# Refining a nanobody against a DNA-binding protein

The target is a DNA-binding protein, possibly a single domain of it.

Target sequence: MTDVKAIAKEVVKELKRGQSIVVTASDIALMCAYAPDSKPVRDMLADPTFPPCVSLVEGGTRRYLRKDVERWIERKFQDESRLALQTFRA

Starting nanobody, numbered sequentially along the chain: QVQLQESGGGLVQPGGSLRLSCAASGSVSSFNAMGWYRQAPGKQREPVAISTSSGNTFYAEPVKGRFTISRDNAQNKVYLQMNSLKPEDTAVYYCWLLDVSYRRQSWGQGTQVTVSS

In silico complex, binder last:
Amino acid sequence: MTDVKAIAKEVVKELKRGQSIVVTASDIALMCAYAPDSKPVRDMLADPTFPPCVSLVEGGTRRYLRKDVERWIERKFQDESRLALQTFRA
Amino acid sequence: QVQLQESGGGLVQPGGSLRLSCAASGSVSSFNAMGWYRQAPGKQREPVAISTSSGNTFYAEPVKGRFTISRDNAQNKVYLQMNSLKPEDTAVYYCWLLDVSYRRQSWGQGTQVTVSS
């Protein structure tokens, strides 16, 4: 017997995961389709222009605002395209 | 510091195909552009194709529809599939990398591609 309620609960769980207001390093890796604790994620988090943490608990998991991270990622990729095109026109 | 090593060049008949590869090593930033330039004897070096780490691609007009750039971000490699090759494609092909964060360019030593009957 197929449990429609269990399937629906799992779908709702996945939708809520995508709407989180704050994100951890692991969430950021998933947002970018990177492996957790991979070099691209470490390079991102170490960038001095990356958004500041919003964690209020010392020693707790570092958290960031999802929208800040999304905006930073978008600007970073726009810079890649802009600089690449500048090389073509030079 | 970044080192680039090309491979895959050679001699091919008109209409043939070649696949160039380039591996980047050293302190390679995850946010970069990689690609290919070429220079024929007695001519200016010209861009061929560029791929960004985010997946955007750019092609010079003479190669659109014939050449395909692709990349493997995990291994910092870029590839150029060259189809329907013409004698005009004969050149030394140079791998190129742009580090976006530091705006720093790196160049390979080049690989010869010769398209001749």

Every structure and every effect on binding here is a computational prediction, not a measurement.

## The binder's loops and the target's helices

Problem, round 1: Would Ser29→Lys + Ile50→Tyr count as affinity-maturing?

Solution: Yes, predicted affinity improves, and this becomes the incumbent. In CDR2, Ile50 touches only the target's Phe88, whereas tyrosine also reaches Ala84 and Leu85 and hydrogen-bonds to Leu85's backbone. That broader coverage may outweigh placing CDR1's Lys29 near the target's like-charged Lys39.

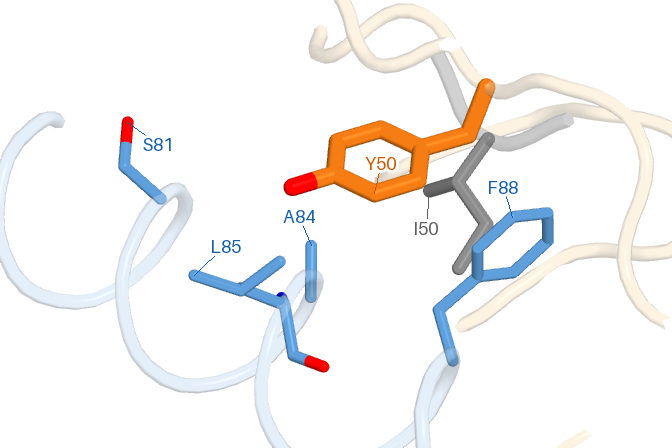
Ile50→Tyr beside target Ala84, Leu85 and Phe88, with the old side chain gray, the new one orange and target residues blue. Here and below, any dashes link polar atoms that lie close in one sampled model; the description keeps to bonds found in a majority of the models.

Problem, round 2: With Thr52→Ala + Leu98→Tyr, would the complex be more or less stable?

Solution: Less stable, by prediction. Alanine lacks the hydroxyl that bonds Thr52 to the target's Glu80, while CDR3's Tyr98 finds no partners beyond leucine's. Either could be responsible.

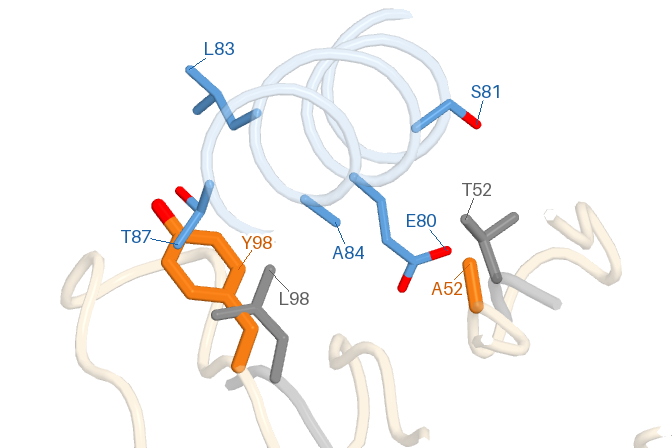
Thr52→Ala + Leu98→Tyr with target Glu80, Leu83, Ala84 and Thr87.

Problem, round 3: Does Asn32→Glu + Tyr50→Leu + Val100→Ile damage the interface?

Solution: Yes, predicted binding suffers badly, and no reliable arrangement emerges. Plausibly, Glu32 repels the target's Glu80, which Asn32 bonds through its backbone, and Leu50 gives up tyrosine's reach.

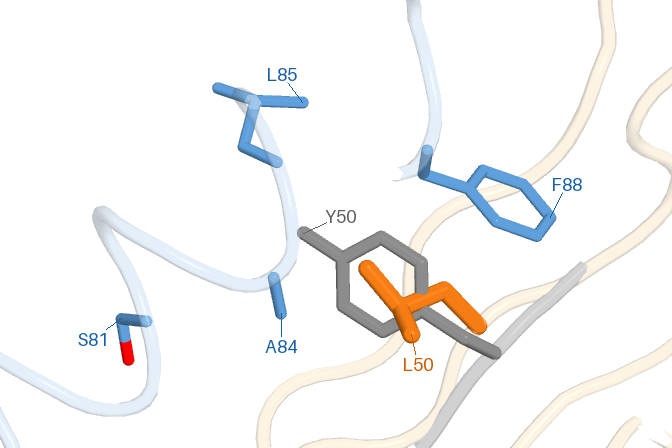
Tyr50→Leu overlaid on the earlier pose, near target Ala84, Leu85 and Phe88.

Problem, round 4: What does Val28→Leu do to the strength of the complex?

Solution: It strengthens the modelled complex and is kept. This CDR1 position trades a backbone hydrogen bond to the target's Lys39 for contact with Pro40, whose nonpolar ring probably suits the longer leucine. The binder's framework Asn73 also engages target Cys32 and Ala33.

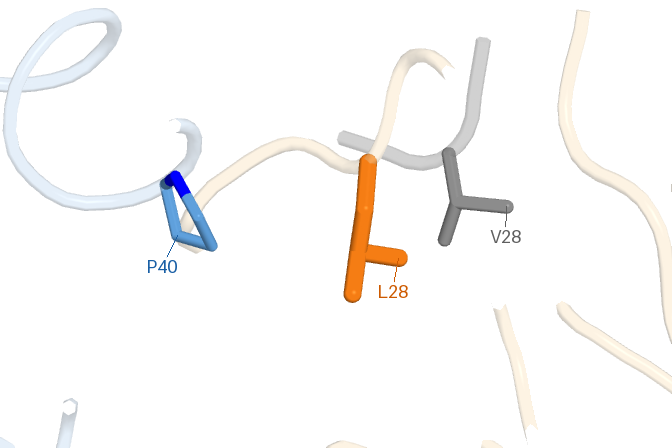
Val28→Leu beside target Pro40.

Problem, round 5: Does the Lys29→Arg + Val100→Arg variant bind more tightly or more loosely than the incumbent?

Solution: Far more loosely, the prediction says, with no dependable placement. Arg29 preserves the charge that now pairs Lys29 with the target's Asp43. Arg100 is the harsher change, putting a bulky charge where valine rests against target Glu80 and Leu83.

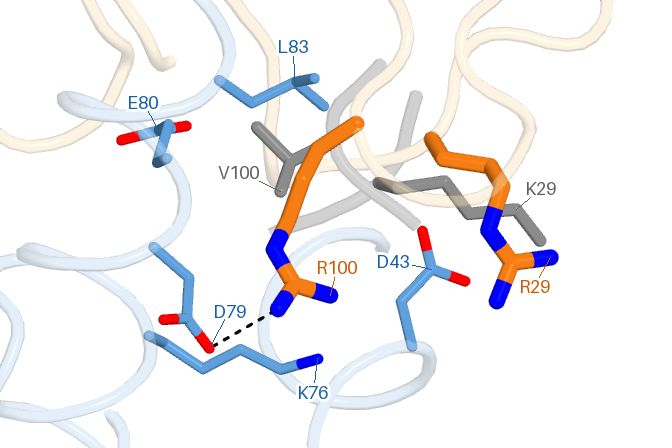
Lys29→Arg + Val100→Arg with target Asp43, Glu80 and Leu83.

## Around the target's Phe77 and Glu80

Problem, round 6: Would Thr52→Leu mature affinity?

Solution: No, it sharply erodes predicted affinity. Leucine touches the target's Glu80 and Ser81 but forfeits threonine's hydrogen bond to Glu80. The binder's Leu28, Asn32 and Tyr50 also lose contacts, suggesting that the extra bulk fits poorly among these particular neighbours.

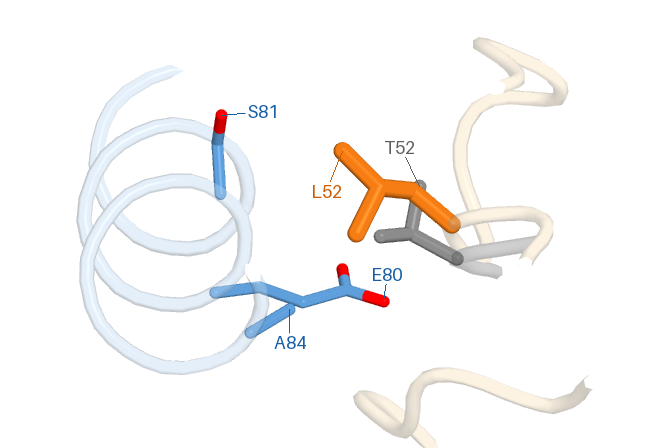
Thr52→Leu with target Glu80, Ser81 and Ala84.

Problem, round 7: Would Ser53→Thr + Ser54→Asn leave the complex more or less stable?

Solution: More stable in the prediction, so both carry forward. Thr53 retains serine's hydrogen bonds to the target's Glu80 and adds contact with Tyr34 and Phe77, probably thanks to its methyl group. Asn54 stays against target Phe77 but drops Ser54's bonds to Glu80.

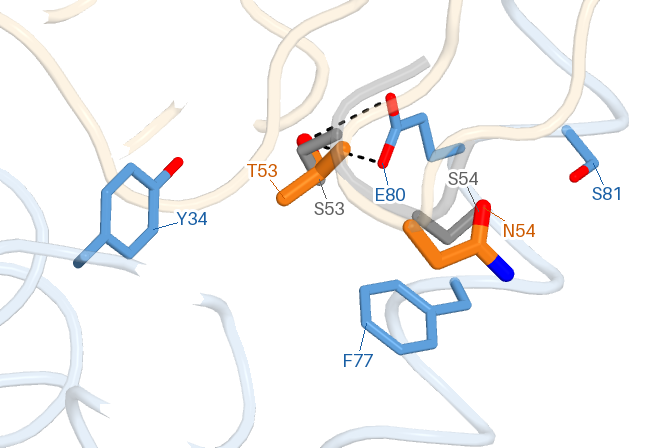
Ser53→Thr + Ser54→Asn with target Tyr34, Phe77 and Glu80.

Problem, round 8: Is Ala33→Pro + Thr52→Leu harmful to the interface?

Solution: No, it is expected to benefit binding, and it becomes the incumbent. Pro33 exchanges alanine's backbone bond to the target's Glu80 for a seat against Glu80 and Ala84. Leu52 extends beyond target Glu80 to Phe77 and Ser81. Since leucine fared badly in round 6, its value apparently depends on changed neighbours at binder positions 33, 53 or 54.

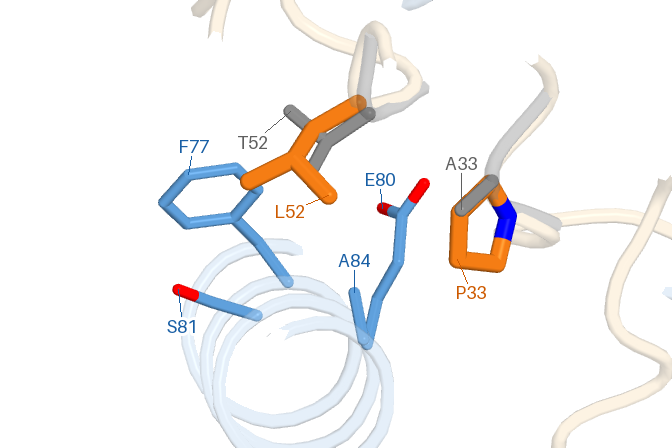
Ala33→Pro + Thr52→Leu with target Phe77, Glu80, Ser81 and Ala84.

Problem, round 9: How does Leu52→Asp + Asn54→Asp affect the strength of the complex?

Solution: It greatly weakens the predicted complex, leaving no trustworthy pose. Both original residues lie against the target's Phe77. Two carboxylates beside that ring and the acidic Glu80 likely bring repulsion and a cost for shedding water.

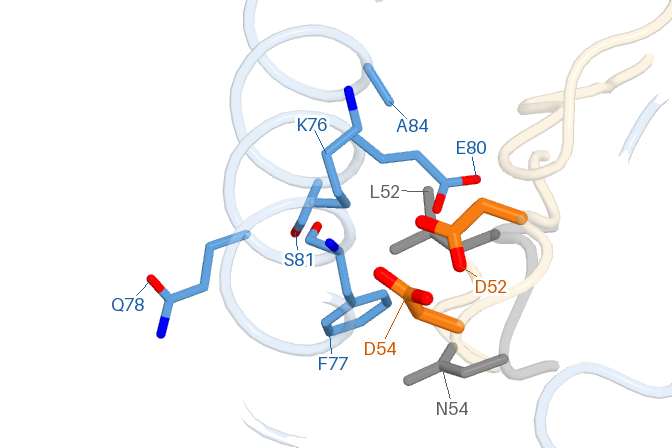
Leu52→Asp + Asn54→Asp overlaid on the earlier pose, near target Phe77 and Glu80.

## CDR1 and its neighbouring loops

Problem, round 10: Does the Phe31→Leu variant hold the target more tightly or more loosely?

Solution: Much more loosely, as computed. Phe31 nestles among the target's Met44, Trp72, Ile73 and Lys76, with a backbone bond to Tyr34. Leucine keeps only Lys76 of these, shifting toward Phe77 and Glu80. This hydrophobic pocket seems to need the larger aromatic ring.

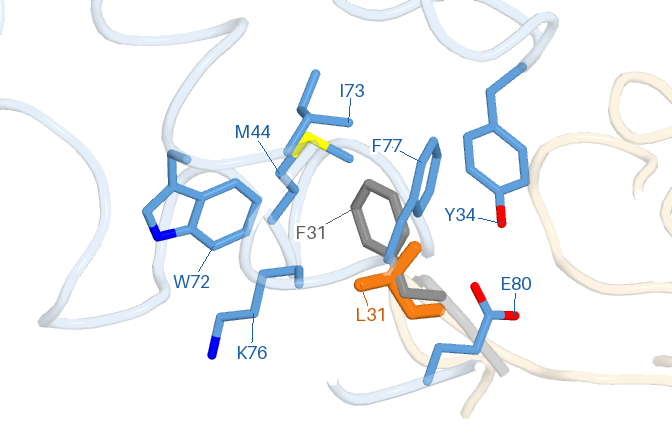
Phe31→Leu with target Met44, Trp72, Ile73, Lys76 and Phe77.

Problem, round 11: Is Ser30→Glu + Thr53→Asp an affinity-maturing change?

Solution: No, predicted affinity falls steeply. Both original hydroxyl residues hydrogen-bond to target acids, Ser30 to Asp43 and Thr53 to Glu80. Now Glu30 faces target Asp43 and Asp47, and Asp53 faces Glu80. Repulsion probably outweighs Asp53's new bond to target Tyr34.

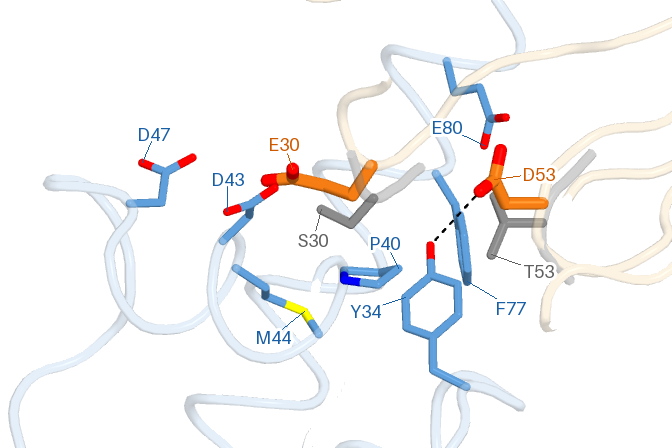
Ser30→Glu + Thr53→Asp with target Tyr34, Asp43, Asp47 and Glu80.

Problem, round 12: If Gly26→Ser + Leu28→Met + Leu98→Tyr went in, would stability rise or fall?

Solution: Predicted stability falls a long way, and the binder finds no convincing position. The replacements alter Gly26's site at target Lys39, Leu28's at Pro40, and Leu98's at Leu83 and Thr87. Tyr98 also featured in round 2's decline, but is never tested alone.

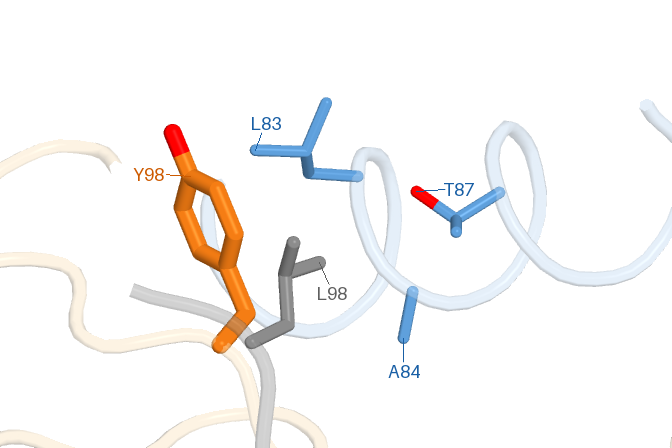
Leu98→Tyr overlaid on the earlier pose, near target Leu83, Ala84 and Thr87.

Problem, round 13: Would Pro33→Tyr + Tyr50→Ile + Leu52→Asp hurt the interface?

Solution: Yes, binding is predicted to suffer heavily, with no credible pose. Tyr33 may crowd proline's spot on the target's Glu80 and Ala84, Ile50 offers less surface to Ala84 and Phe88, and Asp52 again brings negative charge toward Glu80.

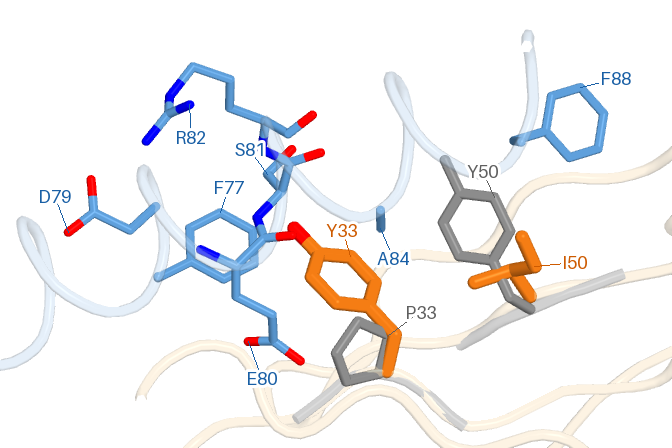
Pro33→Tyr + Tyr50→Ile overlaid on the earlier pose, near target Glu80, Ala84 and Phe88.

Problem, round 14: What effect does Lys29→Arg + Asn32→Thr + Leu52→Ile have on the complex?

Solution: It strengthens the modelled complex, and all three stay. Arg29 forms a salt bridge with the target's Asp43, which Lys29 merely touches in the preceding incumbent. Thr32, like asparagine, only grazes target Glu80, while Ile52 keeps Glu80 and Ser81 but releases Phe77. Credit cannot be divided, though arginine's acceptance here casts suspicion on Arg100 in round 5.

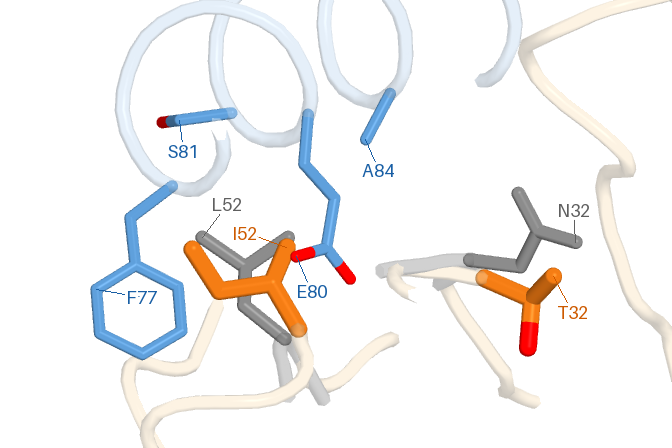
Asn32→Thr + Leu52→Ile with target Phe77, Glu80 and Ser81.

## Along the target's Phe77–Phe88 stretch

Problem, round 15: Does Thr53→Asn + Asn54→Met make binding tighter or looser?

Solution: Far looser by prediction, without a reliable pose. Asn53 removes the hydroxyl and methyl that apparently suit the target's Glu80, Tyr34 and Phe77. Met54 also changes the side chain against Phe77, so the cause remains uncertain.

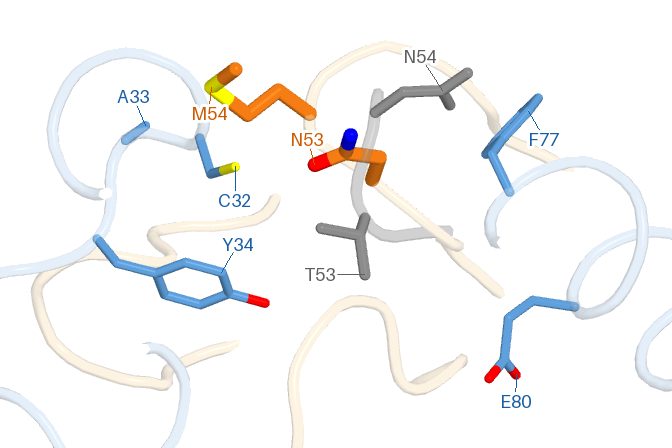
Thr53→Asn + Asn54→Met with target Tyr34, Phe77 and Glu80.

Problem, round 16: Would Ile52→Val + Leu98→Arg qualify as affinity maturation?

Solution: No, it erodes computed affinity. The shorter Val52 loses the target's Ser81, and Arg98 scarcely meets Leu83 and Thr87, where leucine sits snugly. The binder's Tyr37 and Phe58 also leave target Phe88, suggesting looser nonpolar packing.

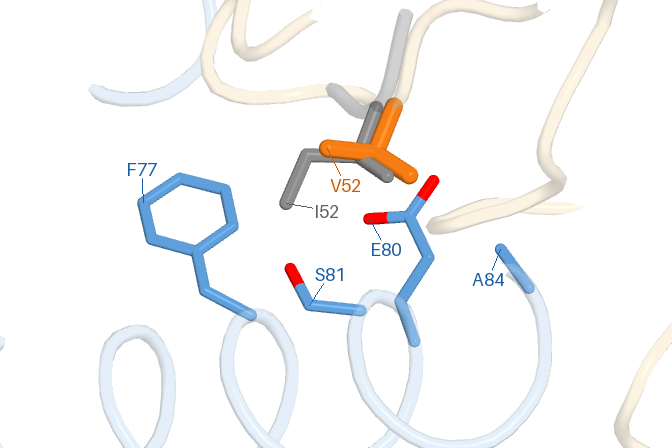
Ile52→Val with target Glu80, Ser81 and Ala84.

Problem, round 17: Is the complex more or less stable with Pro33→Ile + Ile52→Leu + Phe58→Tyr?

Solution: Less stable, the prediction indicates. Each replacement adds a target partner: Leu83 for Ile33, and Ala84 for both Leu52 and Tyr58. The binder's Ser30, Tyr37 and Tyr50 lose contacts, but the contacts offer no clear explanation.

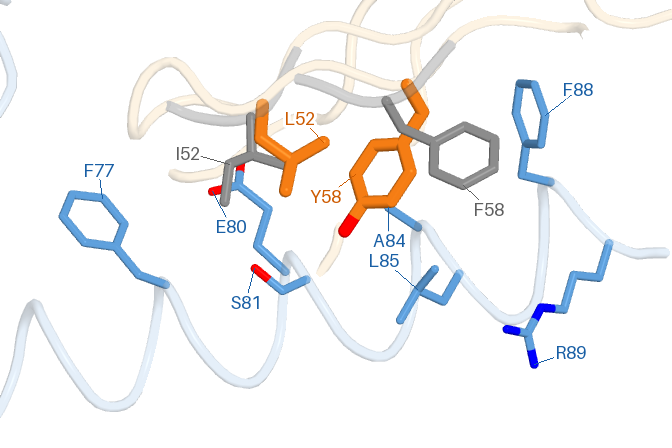
Ile52→Leu + Phe58→Tyr with target Ser81, Ala84, Leu85 and Phe88.

Problem, round 18: Does Thr32→Asn + Thr53→Ser damage the interface?

Solution: Yes, modelled binding suffers greatly, although Asn32 gains a backbone bond to the target's Glu80. Ser53 keeps its Glu80 bonds but loses target Tyr34, and the binder's Gly26, Leu28 and Arg29 all shed contacts. Threonine's methyl at 53 may help seat the neighbouring CDR1.

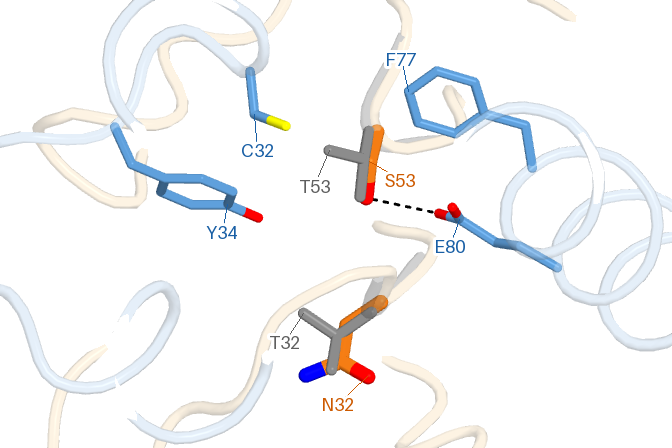
Thr32→Asn + Thr53→Ser with target Tyr34, Phe77 and Glu80.

Problem, round 19: What does Leu28→Ile + Pro33→Arg do to the strength of the complex?

Solution: It severely weakens the predicted complex, and no dependable pose remains. Ile28 changes the shape presented to the target's Pro40, while Arg33 may be too long for proline's place against Glu80 and Ala84.

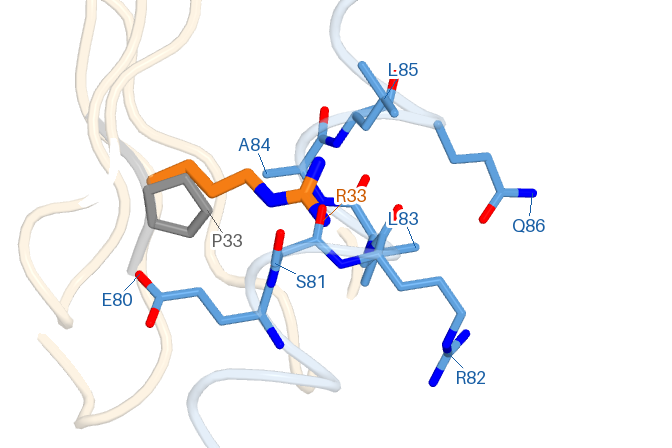
Pro33→Arg overlaid on the earlier pose, near target Glu80, Leu83 and Ala84.

## What the target wants from a binder

The best design comes from round 14, with a confidently modelled interface and far better predicted binding than the start. It carries Val28→Leu + Ser29→Arg + Asn32→Thr + Ala33→Pro + Ile50→Tyr + Thr52→Ile + Ser53→Thr + Ser54→Asn.

Final sequence: QVQLQESGGGLVQPGGSLRLSCAASGSLRSFTPMGWYRQAPGKQREPVAYSITNGNTFYAEPVKGRFTISRDNAQNKVYLQMNSLKPEDTAVYYCWLLDVSYRRQSWGQGTQVTVSS

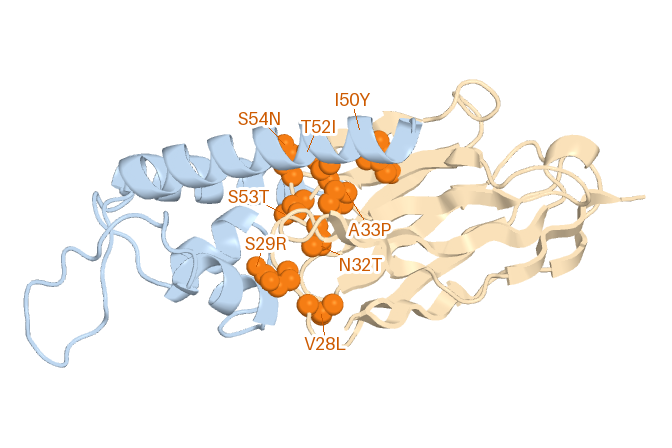
The whole final complex, with the target pale blue, the binder pale orange and side chains that differ from the start as orange spheres.

In CDR1, the predictions favor aromatic Phe31 in the target's Met44, Trp72 and Ile73 pocket, and Leu28 against target Pro40. These two preferences rest on single replacements, whereas most others are inferred from combinations. The target's Asp43 is well served by positive Arg29 and small, hydrogen-bonding Ser30.

Around the target's Glu80, the predictions favor compact Pro33, Thr53 with both hydroxyl and methyl, and neutral Asn54. Aliphatic Ile52 suits that setting, though bulk there depends on its neighbours. Farther along, the binder's aromatic Tyr37, Tyr50, Phe58 and Trp96 gather around target Phe88, while nonpolar Leu98 and Val100 cover target Leu83.

The predictions disfavor acidic binder residues facing the target's Asp43 or Glu80, smaller side chains at binder positions 31 and 50, larger ones at 33, and arginine at 98 or 100.